The target is a NIPSNAP domain-containing protein from Chloroflexota, possibly a single domain of it.

Target sequence: MIYRVRSAEVNGIKANEAFAWAVKVTIWANEKFPTGGTQLLRNISGNPFGLHWVSSAESLGVLDELLAAAEADPEYQAMIAEARSEGYLVPGSVTDSFSRTIP

Starting nanobody, numbered sequentially along the chain: QVQLQESGGGLVQAGGSLRLSCAASGSLNERNLMGWYRQAPGKQRELLASITYGGVTNYADSVKDRFTISRDNAKNTVYLQINSLKPEDTAVYYCNSKILQPNGRVDNYWGQGTQVTVSS

Backbone model:
């Protein structure tokens, strides 16, 4: 099992709007890719503007297909464009990590 | 568990306006996304607009210059203002409520719909 964690820092001036946007993205992700089981997390310690999406896939190959499908999805692209134009996220704060479960 | 009641549909002349309302039962929170959809006979249901609990909106390109979604969280009610109506807007309009559960499950609730008929 591969676990993906996408992390970002929300713009503190627009924190409420950024979290609302993140909820919308997470709903989209679970409707388009229900097997991923994407959970939305916000930090309760450390950087309080930290935000994480946690999902899983059977393999890196499955994950690559999901990423390609998301890139091609106009609804996803519109939500990414919205975040950019509204300044919901700190520029350069988005990271992805991929981890395999220990057998 | 969530019940939705649409109102405000009816017969209207082309170029006219209507304001649709959707009252939701129970309390909603930041995990909620409300939406308006429509379905004309023989067509697939299409998303028109959505709004988060915090007021972040989205619109379909076909309606973004004529339709406005809003919500009143104190009343648990979402609205769709539909202006410059055309005969092509004739459809049943449905309210939708999506709730993101902590485990990632999305619970969907639908109203029974309200008919909008635009005469030329």
């Amino acid at each position: 099992m591969i676990y993906r964690v996408r992390s970002a820092e929300v713009n503190g001036i627009k924190a409420n709007e950024a979290f609302a946007w993140a909820v919308k993205v997470t709903i989209w992700a679970n409707e388009k890719f229900p097997t991923g089981g994407t959970q939305l997390l916000r930090n309760i310690s450390g950087n309080p503007f930290g935000l994480h999406w946690v999902s899983s896939a059977e393999s890196l190959g499955v994950l690559d297909e999901l990423l390609a499908a998301a890139e091609a999805d106009p609804e996803y692209q519109a939500m990414i464009a919205e975040a950019r134009s509204e300044g919901y996220l700190v520029p350069g704060s988005v990271t992805d990590s991929f981890s395999r479960t220990i057998p | 568990q969530v019940q939705l009641q649409e109102s405000g549909g009816g017969l209207v002349q082309a170029g006219g306006s209507l304001r649709l309302s959707c009252a939701a039962s129970g309390s909603l929170n930041e995990r909620n996304l409300m939406g308006w959809y429509r379905q004309a006979p023989g067509k697939q249901r299409e998303l028109l607009a959505s709004i988060t609990y915090g007021g972040v909106t989205n619109y379909a390109d076909s309606v973004k210059d004529r339709f406005t979604i809003s919500r009143d969280n104190a009343k648990n009610t979402v609205y769709l203002q539909i202006n410059s109506l055309k005969p092509e807007d004739t459809a049943v309009y449905y309210c939708n409520s999506k709730i993101l559960q902590p485990n990632g499950r999305v619970d969907n609730y639908w109203g029974q719909g309200t008919q909008v008929t635009v005469s030329s």

All structures and binding effects described here come from a computer model, not from measurement.

The first mutant is L33I+G104H+V106G. Leu33 in the binder's CDR1 rests against the target's Lys24 and Ile27. In CDR3, Gly104 forms a backbone hydrogen bond with target Asn30, and Val106 lies against target Ile27 and Glu31. By the model's reckoning, this variant is a far weaker binder than the starting design, which remains the running best. No reliable bound structure emerges. Reshaping one hydrophobic side chain, removing another and replacing a flexible glycine could each be costly.

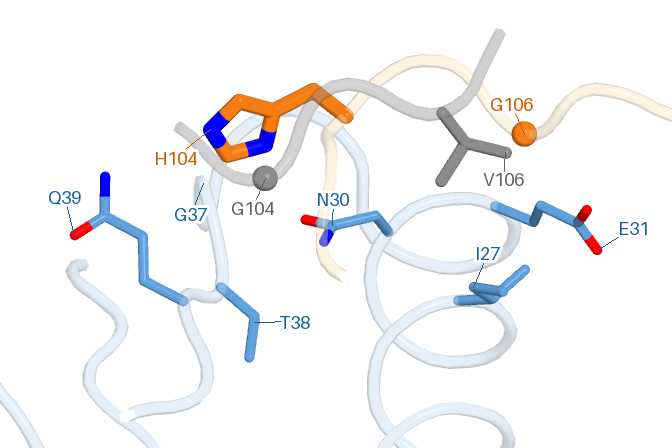
G104H and V106G near target Ile27, Asn30 and Glu31, with old side chains in gray, new ones in orange and target residues in blue. Each close-up shows one of several predicted models, with close polar atoms joined by dashes; the description keeps to bonds found in a majority of the models.

R31Q changes a CDR1 arginine that only grazes the target's Val23 and Ile27. The predicted effect on binding is neutral, and the change is not kept. Glutamine brushes the same residues, suggesting that the positive charge contributes little at this edge of the interface.

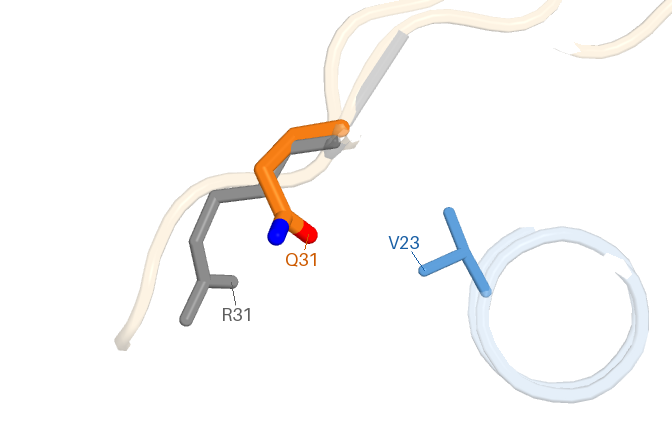
R31Q beside target Val23.

L100Y replaces a CDR3 leucine that sits against Thr26 and Ile27 on a target helix. Where this change is made, modelled affinity falls sharply. The model cannot place the mutant with confidence. A rigid ring with a polar tip may fit poorly on a surface that accommodates leucine's smaller, branched side chain.

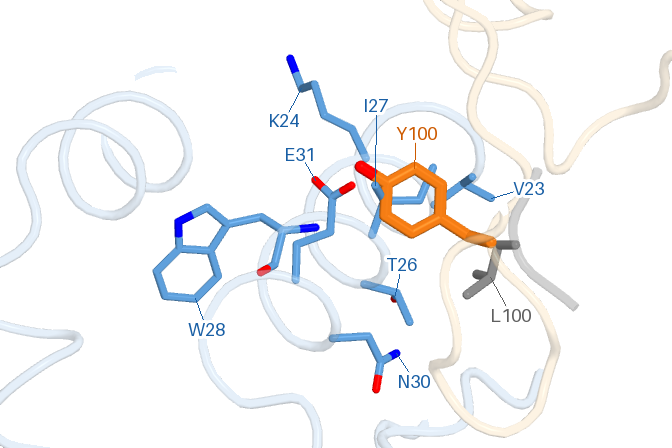
L100Y laid onto the earlier design's pose, near target Val23, Thr26 and Ile27.

N108D alters the CDR3 asparagine that hydrogen-bonds to the target's Glu31. The model rates this variant a much weaker binder than the running best and finds no dependable pose. Aspartate has nearly the same shape as asparagine, so the likely problem is chemical: it removes a hydrogen-bond donor and sets a negative charge beside the glutamate.

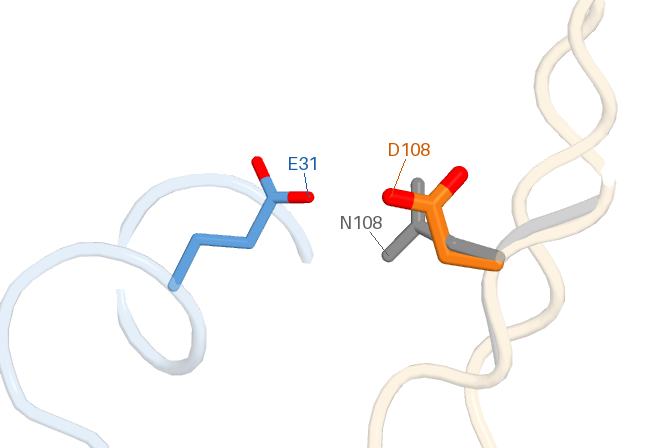
N108D beside target Glu31.

The next mutant is T52Y+V56Y+N108K. In CDR2, Thr52 contacts the target's Ala20, and Val56 contacts its Glu17 and Ala20. The binder's Asn108 is hydrogen-bonded to target Glu31. The computed effect on binding is negative.

Yet the new contacts look attractive. Tyr52 touches target Ala20 and Val23, while Tyr56 keeps valine's partners, leans on target Tyr88 and hydrogen-bonds to both Tyr88 and Glu82. Lys108 forms a salt bridge with target Glu31, and the binder's Asn58 gains a hydrogen bond to target Glu82. These contacts do not explain the loss, a reminder that a busier interface need not be a better one.

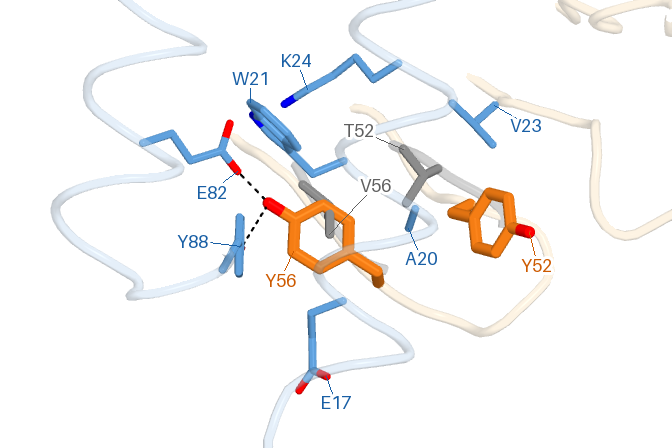
T52Y and V56Y among target Glu17, Ala20, Val23, Glu82 and Tyr88.

V56N+G104N+V106W changes the binder's Val56, which meets target Glu17 and Ala20, along with Gly104, backbone-bonded to target Asn30, and Val106, against target Ile27 and Glu31. With these changes, predicted affinity drops steeply. No convincing complex is found. Tryptophan may be too large for valine's place, or the loop may need its glycine, but the causes cannot be separated.

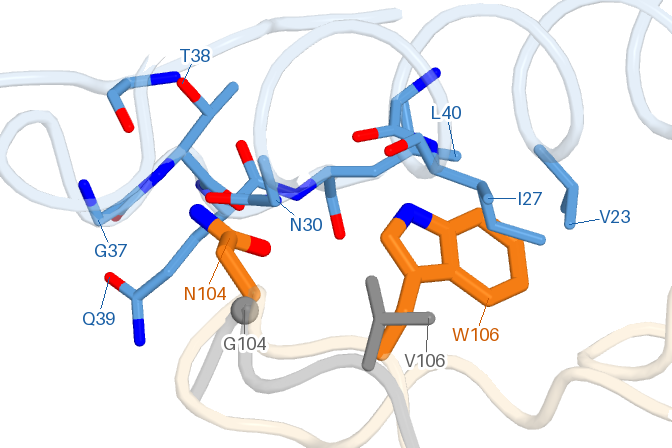
V106W and G104N laid onto the earlier design's pose, near target Ile27, Asn30 and Gln39.

In R31Y+V56P+L100D, the binder gives up Arg31, lightly touching target Val23 and Ile27; Val56, against target Glu17 and Ala20; and Leu100, against target Thr26 and Ile27. By the model's estimate, this variant binds far more weakly than the running best. Its position on the target is uncertain. Burying aspartate against a largely nonpolar patch is a plausible cost, as is forcing proline into CDR2.

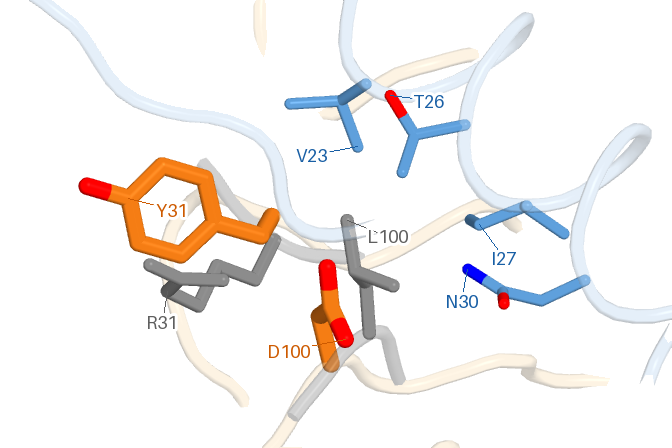
L100D and R31Y laid onto the earlier design's pose, near target Val23, Thr26, Ile27 and Asn30.

L33N+P102Y+N108L replaces the binder's Leu33, which covers target Lys24 and Ile27; Pro102, a CDR3 residue just reaching target Gln39; and Asn108, the partner of target Glu31. The modelled effect on binding is strongly negative, with no trustworthy pose. The mutant puts a polar group at a hydrophobic contact and a hydrophobic group at a hydrogen bond. Either mismatch could matter, as could losing proline's restraint on the loop.

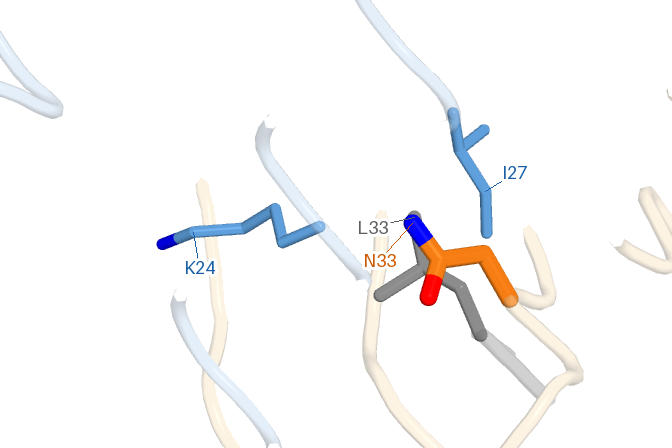
L33N beside target Lys24 and Ile27.

G54N adds a side chain to a CDR2 position that has no consistent contact with the target. With this change, predicted affinity is essentially preserved, and the running best stays as it is. Asn54 hydrogen-bonds to the backbone of target Asn16. There is evidently room here, but the new bond may only repay the cost of giving up bonds to water.

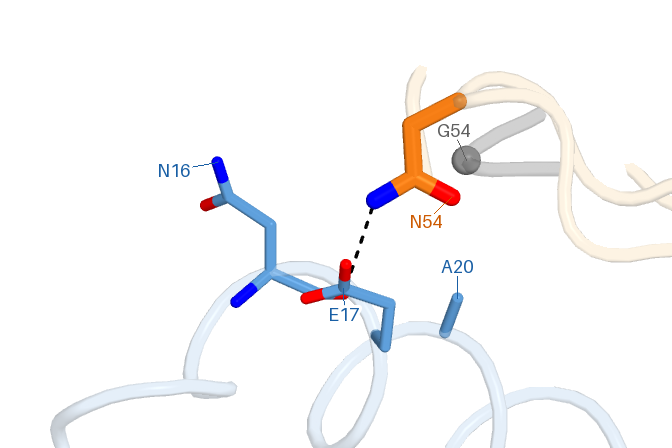
G54N near target Asn16, Glu17 and Ala20.

L33F puts an aromatic ring in place of the binder leucine that rests on target Lys24 and Ile27. The model judges this variant a far weaker binder than the running best and cannot settle on a pose. Phenylalanine is hydrophobic too, so size and shape probably matter here, a reading consistent with the mutants that carried isoleucine or asparagine at this position.

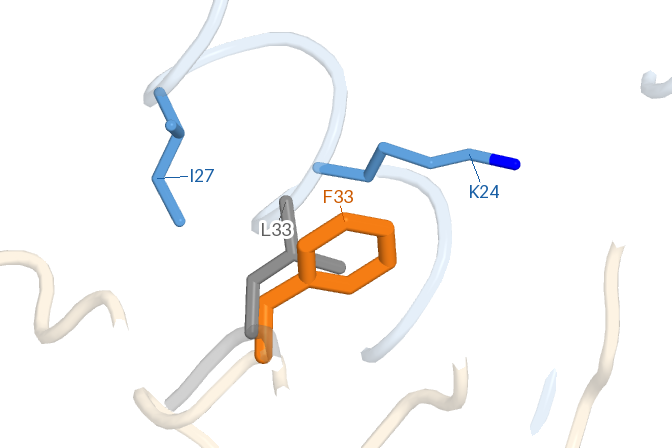
L33F beside target Lys24 and Ile27.

R31Q+G54A+N58D combines changes in CDR1 and CDR2. The binder's Arg31 skims target Val23 and Ile27, Gly54 has no regular partner, and Asn58 both lies against target Lys24 and hydrogen-bonds to it. The predicted effect on binding is positive, and this mutant becomes the running best.

Gln31 keeps the same light contacts, Ala54 now rests against target Asn16, and Asp58 makes no lasting contact. Alanine may fill a small gap while steadying the loop, and aspartate may feel a longer-range attraction to target Lys24. R31Q was neutral alone, which points toward the CDR2 changes, but neither is tested by itself.

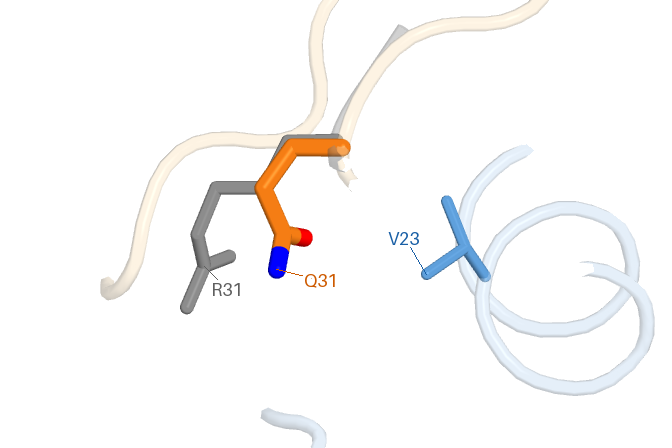
R31Q beside target Val23.

On this new background comes Q31L+V56T+T57A. The binder's Gln31 grazes target Val23 and Ile27, Val56 now leans on target Glu17, and its CDR2 neighbor Thr57 has no steady partner. Where these changes are made, computed affinity falls a long way. The model offers no reliable complex, and the modest contacts of the old residues do not account for so large a loss.

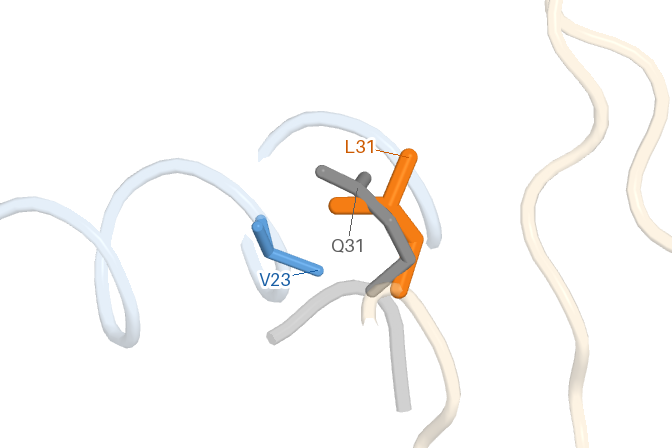
Q31L beside target Val23.

T52V swaps a hydroxyl for a methyl group on the binder threonine that touches target Ala20. By the model's reckoning, this variant is a much weaker binder than the running best.

Val52 still touches target Ala20, the binder's Val56 regains contact with that alanine, and Asp58 forms a salt bridge with target Lys24. In CDR3, however, Leu100 loses a contact it has with target Val23 in the running best, and Asn108 loses its hydrogen bond to target Glu31. Since valine and threonine are almost the same shape, the hydroxyl may help to hold CDR2, and with it the whole binder, in position.

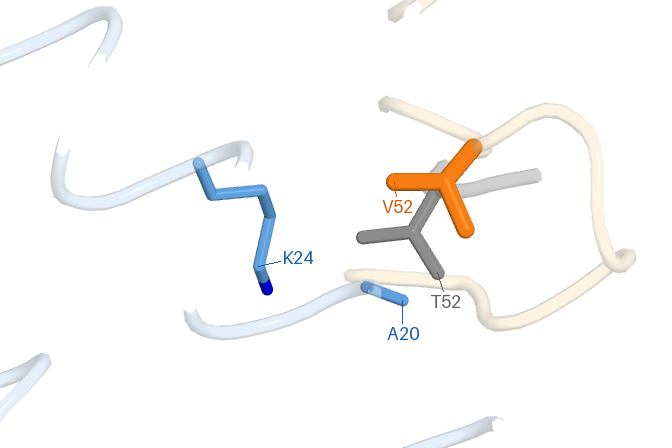
T52V beside target Ala20 and Lys24.

L33N+L100F+N103D alters the binder's Leu33, against target Lys24 and Ile27; Leu100, against target Val23, Thr26 and Ile27; and Asn103 in CDR3, which just brushes target Gly37 and Gln39. The expected effect on binding is strongly negative, and no pose is convincing. Both leucines flanking target Ile27 are gone, which probably undermines the hydrophobic center of the interface, although the new charge may also contribute.

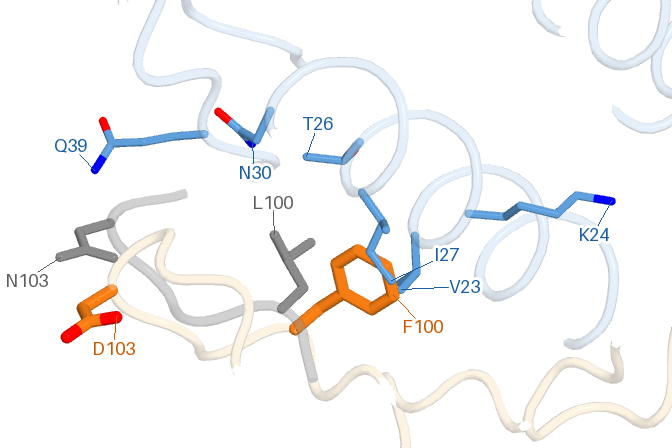
L100F and N103D laid onto the earlier design's pose, near target Val23, Thr26, Ile27 and Gln39.

V56T, now on its own, replaces the binder valine that leans on target Glu17. With this change, predicted affinity climbs, and the mutant becomes the running best, carrying R31Q+G54A+N58D with it.

Thr56 only lightly touches target Glu17, Glu82 and Tyr88. The binder's Asp58 gains a salt bridge with target Lys24, though it also comes close to the like-charged Glu82. A small polar side chain may suit these acidic surroundings better than valine does. The salt bridge is unlikely to be the whole explanation, since T52V formed it too. The result also suggests that the loss with Q31L+V56T+T57A came from the other changes or from the combination.

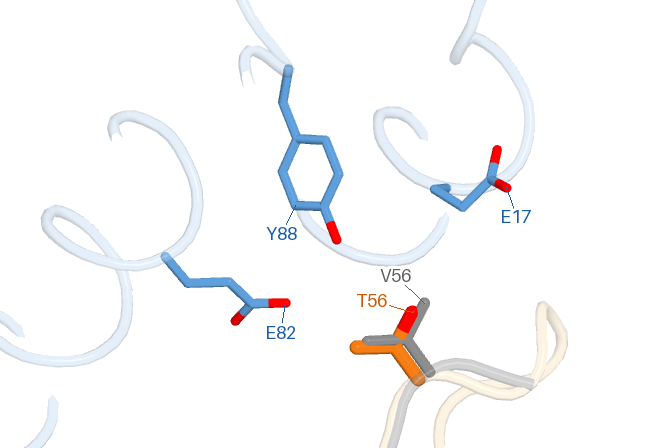
V56T among target Glu17, Glu82 and Tyr88.

T52A trims the binder's Thr52, which in the running best contacts both Ala20 and Lys24 of the target. The model predicts that this variant is a weaker binder than the running best. Ala52 scarcely reaches target Ala20, and the binder's Leu33 loses contact with target Lys24. Taken with the valine result, this suggests that threonine supplies both the right bulk and a useful hydroxyl.

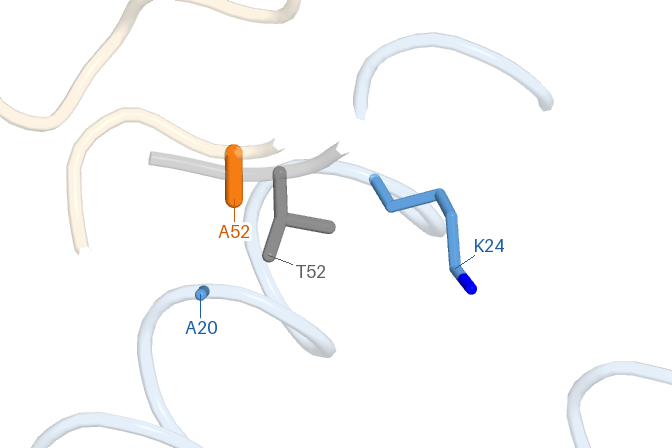
T52A beside target Ala20 and Lys24.

T52I+L100F+P102R changes the binder's Thr52, against target Ala20 and Lys24; Leu100, against target Val23, Thr26 and Ile27; and Pro102, whose backbone now hydrogen-bonds to target Gln39. The computed effect on binding is strongly negative.

The nanobody adopts a different pose. Ile52 has no stable contact, Phe100 lands on target Leu67, Asp96 and Phe98, and Arg102 lies against target Gly92 while making a backbone-to-backbone hydrogen bond with Val94. The larger side chains probably fit the original site poorly, and the new contacts do not appear to compensate.

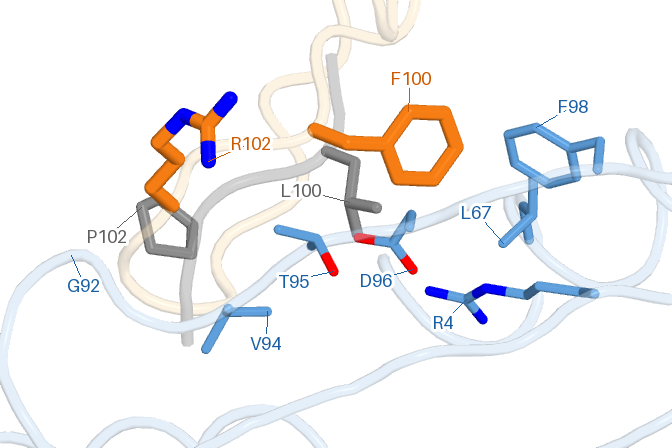
L100F and P102R with the old binder laid onto the new pose, near target Leu67, Gly92, Val94, Asp96 and Phe98.

D58W replaces the binder aspartate that forms a salt bridge with target Lys24 and sits near target Glu82. Where this change is made, modelled affinity drops sharply. Trp58 finds no steady contact. Any relief from repulsion by the glutamate seems to be outweighed by losing the salt bridge and introducing a large ring with nothing to rest on.

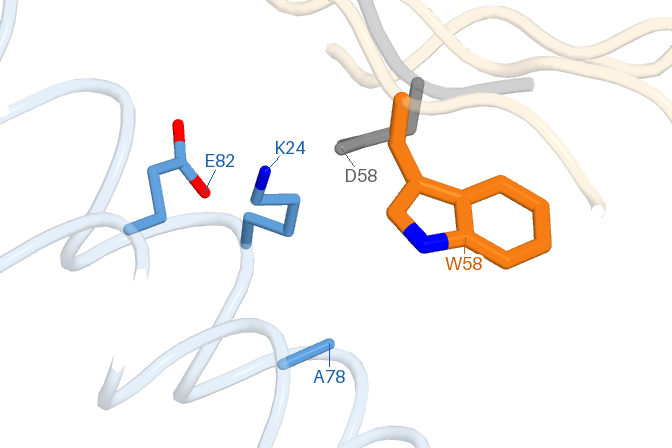
D58W near target Lys24, Ala78 and Glu82.

The best design overall is R31Q+G54A+V56T+N58D. It is predicted to bind far better than the starting nanobody, and the model is confident of its interface.

Final sequence: QVQLQESGGGLVQAGGSLRLSCAASGSLNEQNLMGWYRQAPGKQRELLASITYAGTTDYADSVKDRFTISRDNAKNTVYLQINSLKPEDTAVYYCNSKILQPNGRVDNYWGQGTQVTVSS

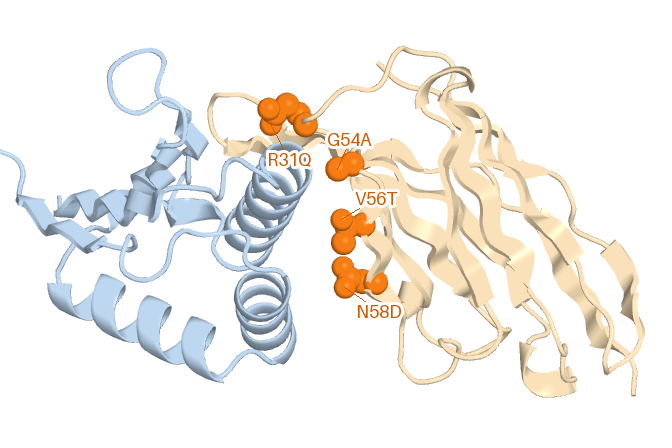
The whole final complex, with the target in pale blue, the binder in pale orange and side chains that differ from the start as orange spheres.

The predictions favor a binder that covers the target helix around Ile27 with aliphatic side chains of moderate size. The binder's Leu33, Leu100 and Val106 do this, helped by Lys98, and the leucines extend the contact to target Val23, Lys24 and Thr26. An aromatic ring in place of either leucine is strongly disfavored even as a single change.

Around that center, the model prefers complementary polar groups. Target Glu31 takes a salt bridge from the binder's Lys98 and a hydrogen bond from Asn108, where a negative charge should be avoided. The binder's Pro102 and Gly104 make backbone hydrogen bonds to target Gln39 and Asn30, so both seem worth keeping, although they were only changed in combinations.

The predicted gains come from mutants with small changes in CDR2, where the best design has alanine at position 54 near target Asn16, threonine at 56 beside the target's glutamates, and aspartate at 58 paired with target Lys24. Position 52 favors its original threonine against target Ala20 and Lys24, while position 31 in CDR1 accepts arginine or glutamine. Across this interface, the predictions favor compact side chains matched to their surroundings over bulky ones that merely add contacts.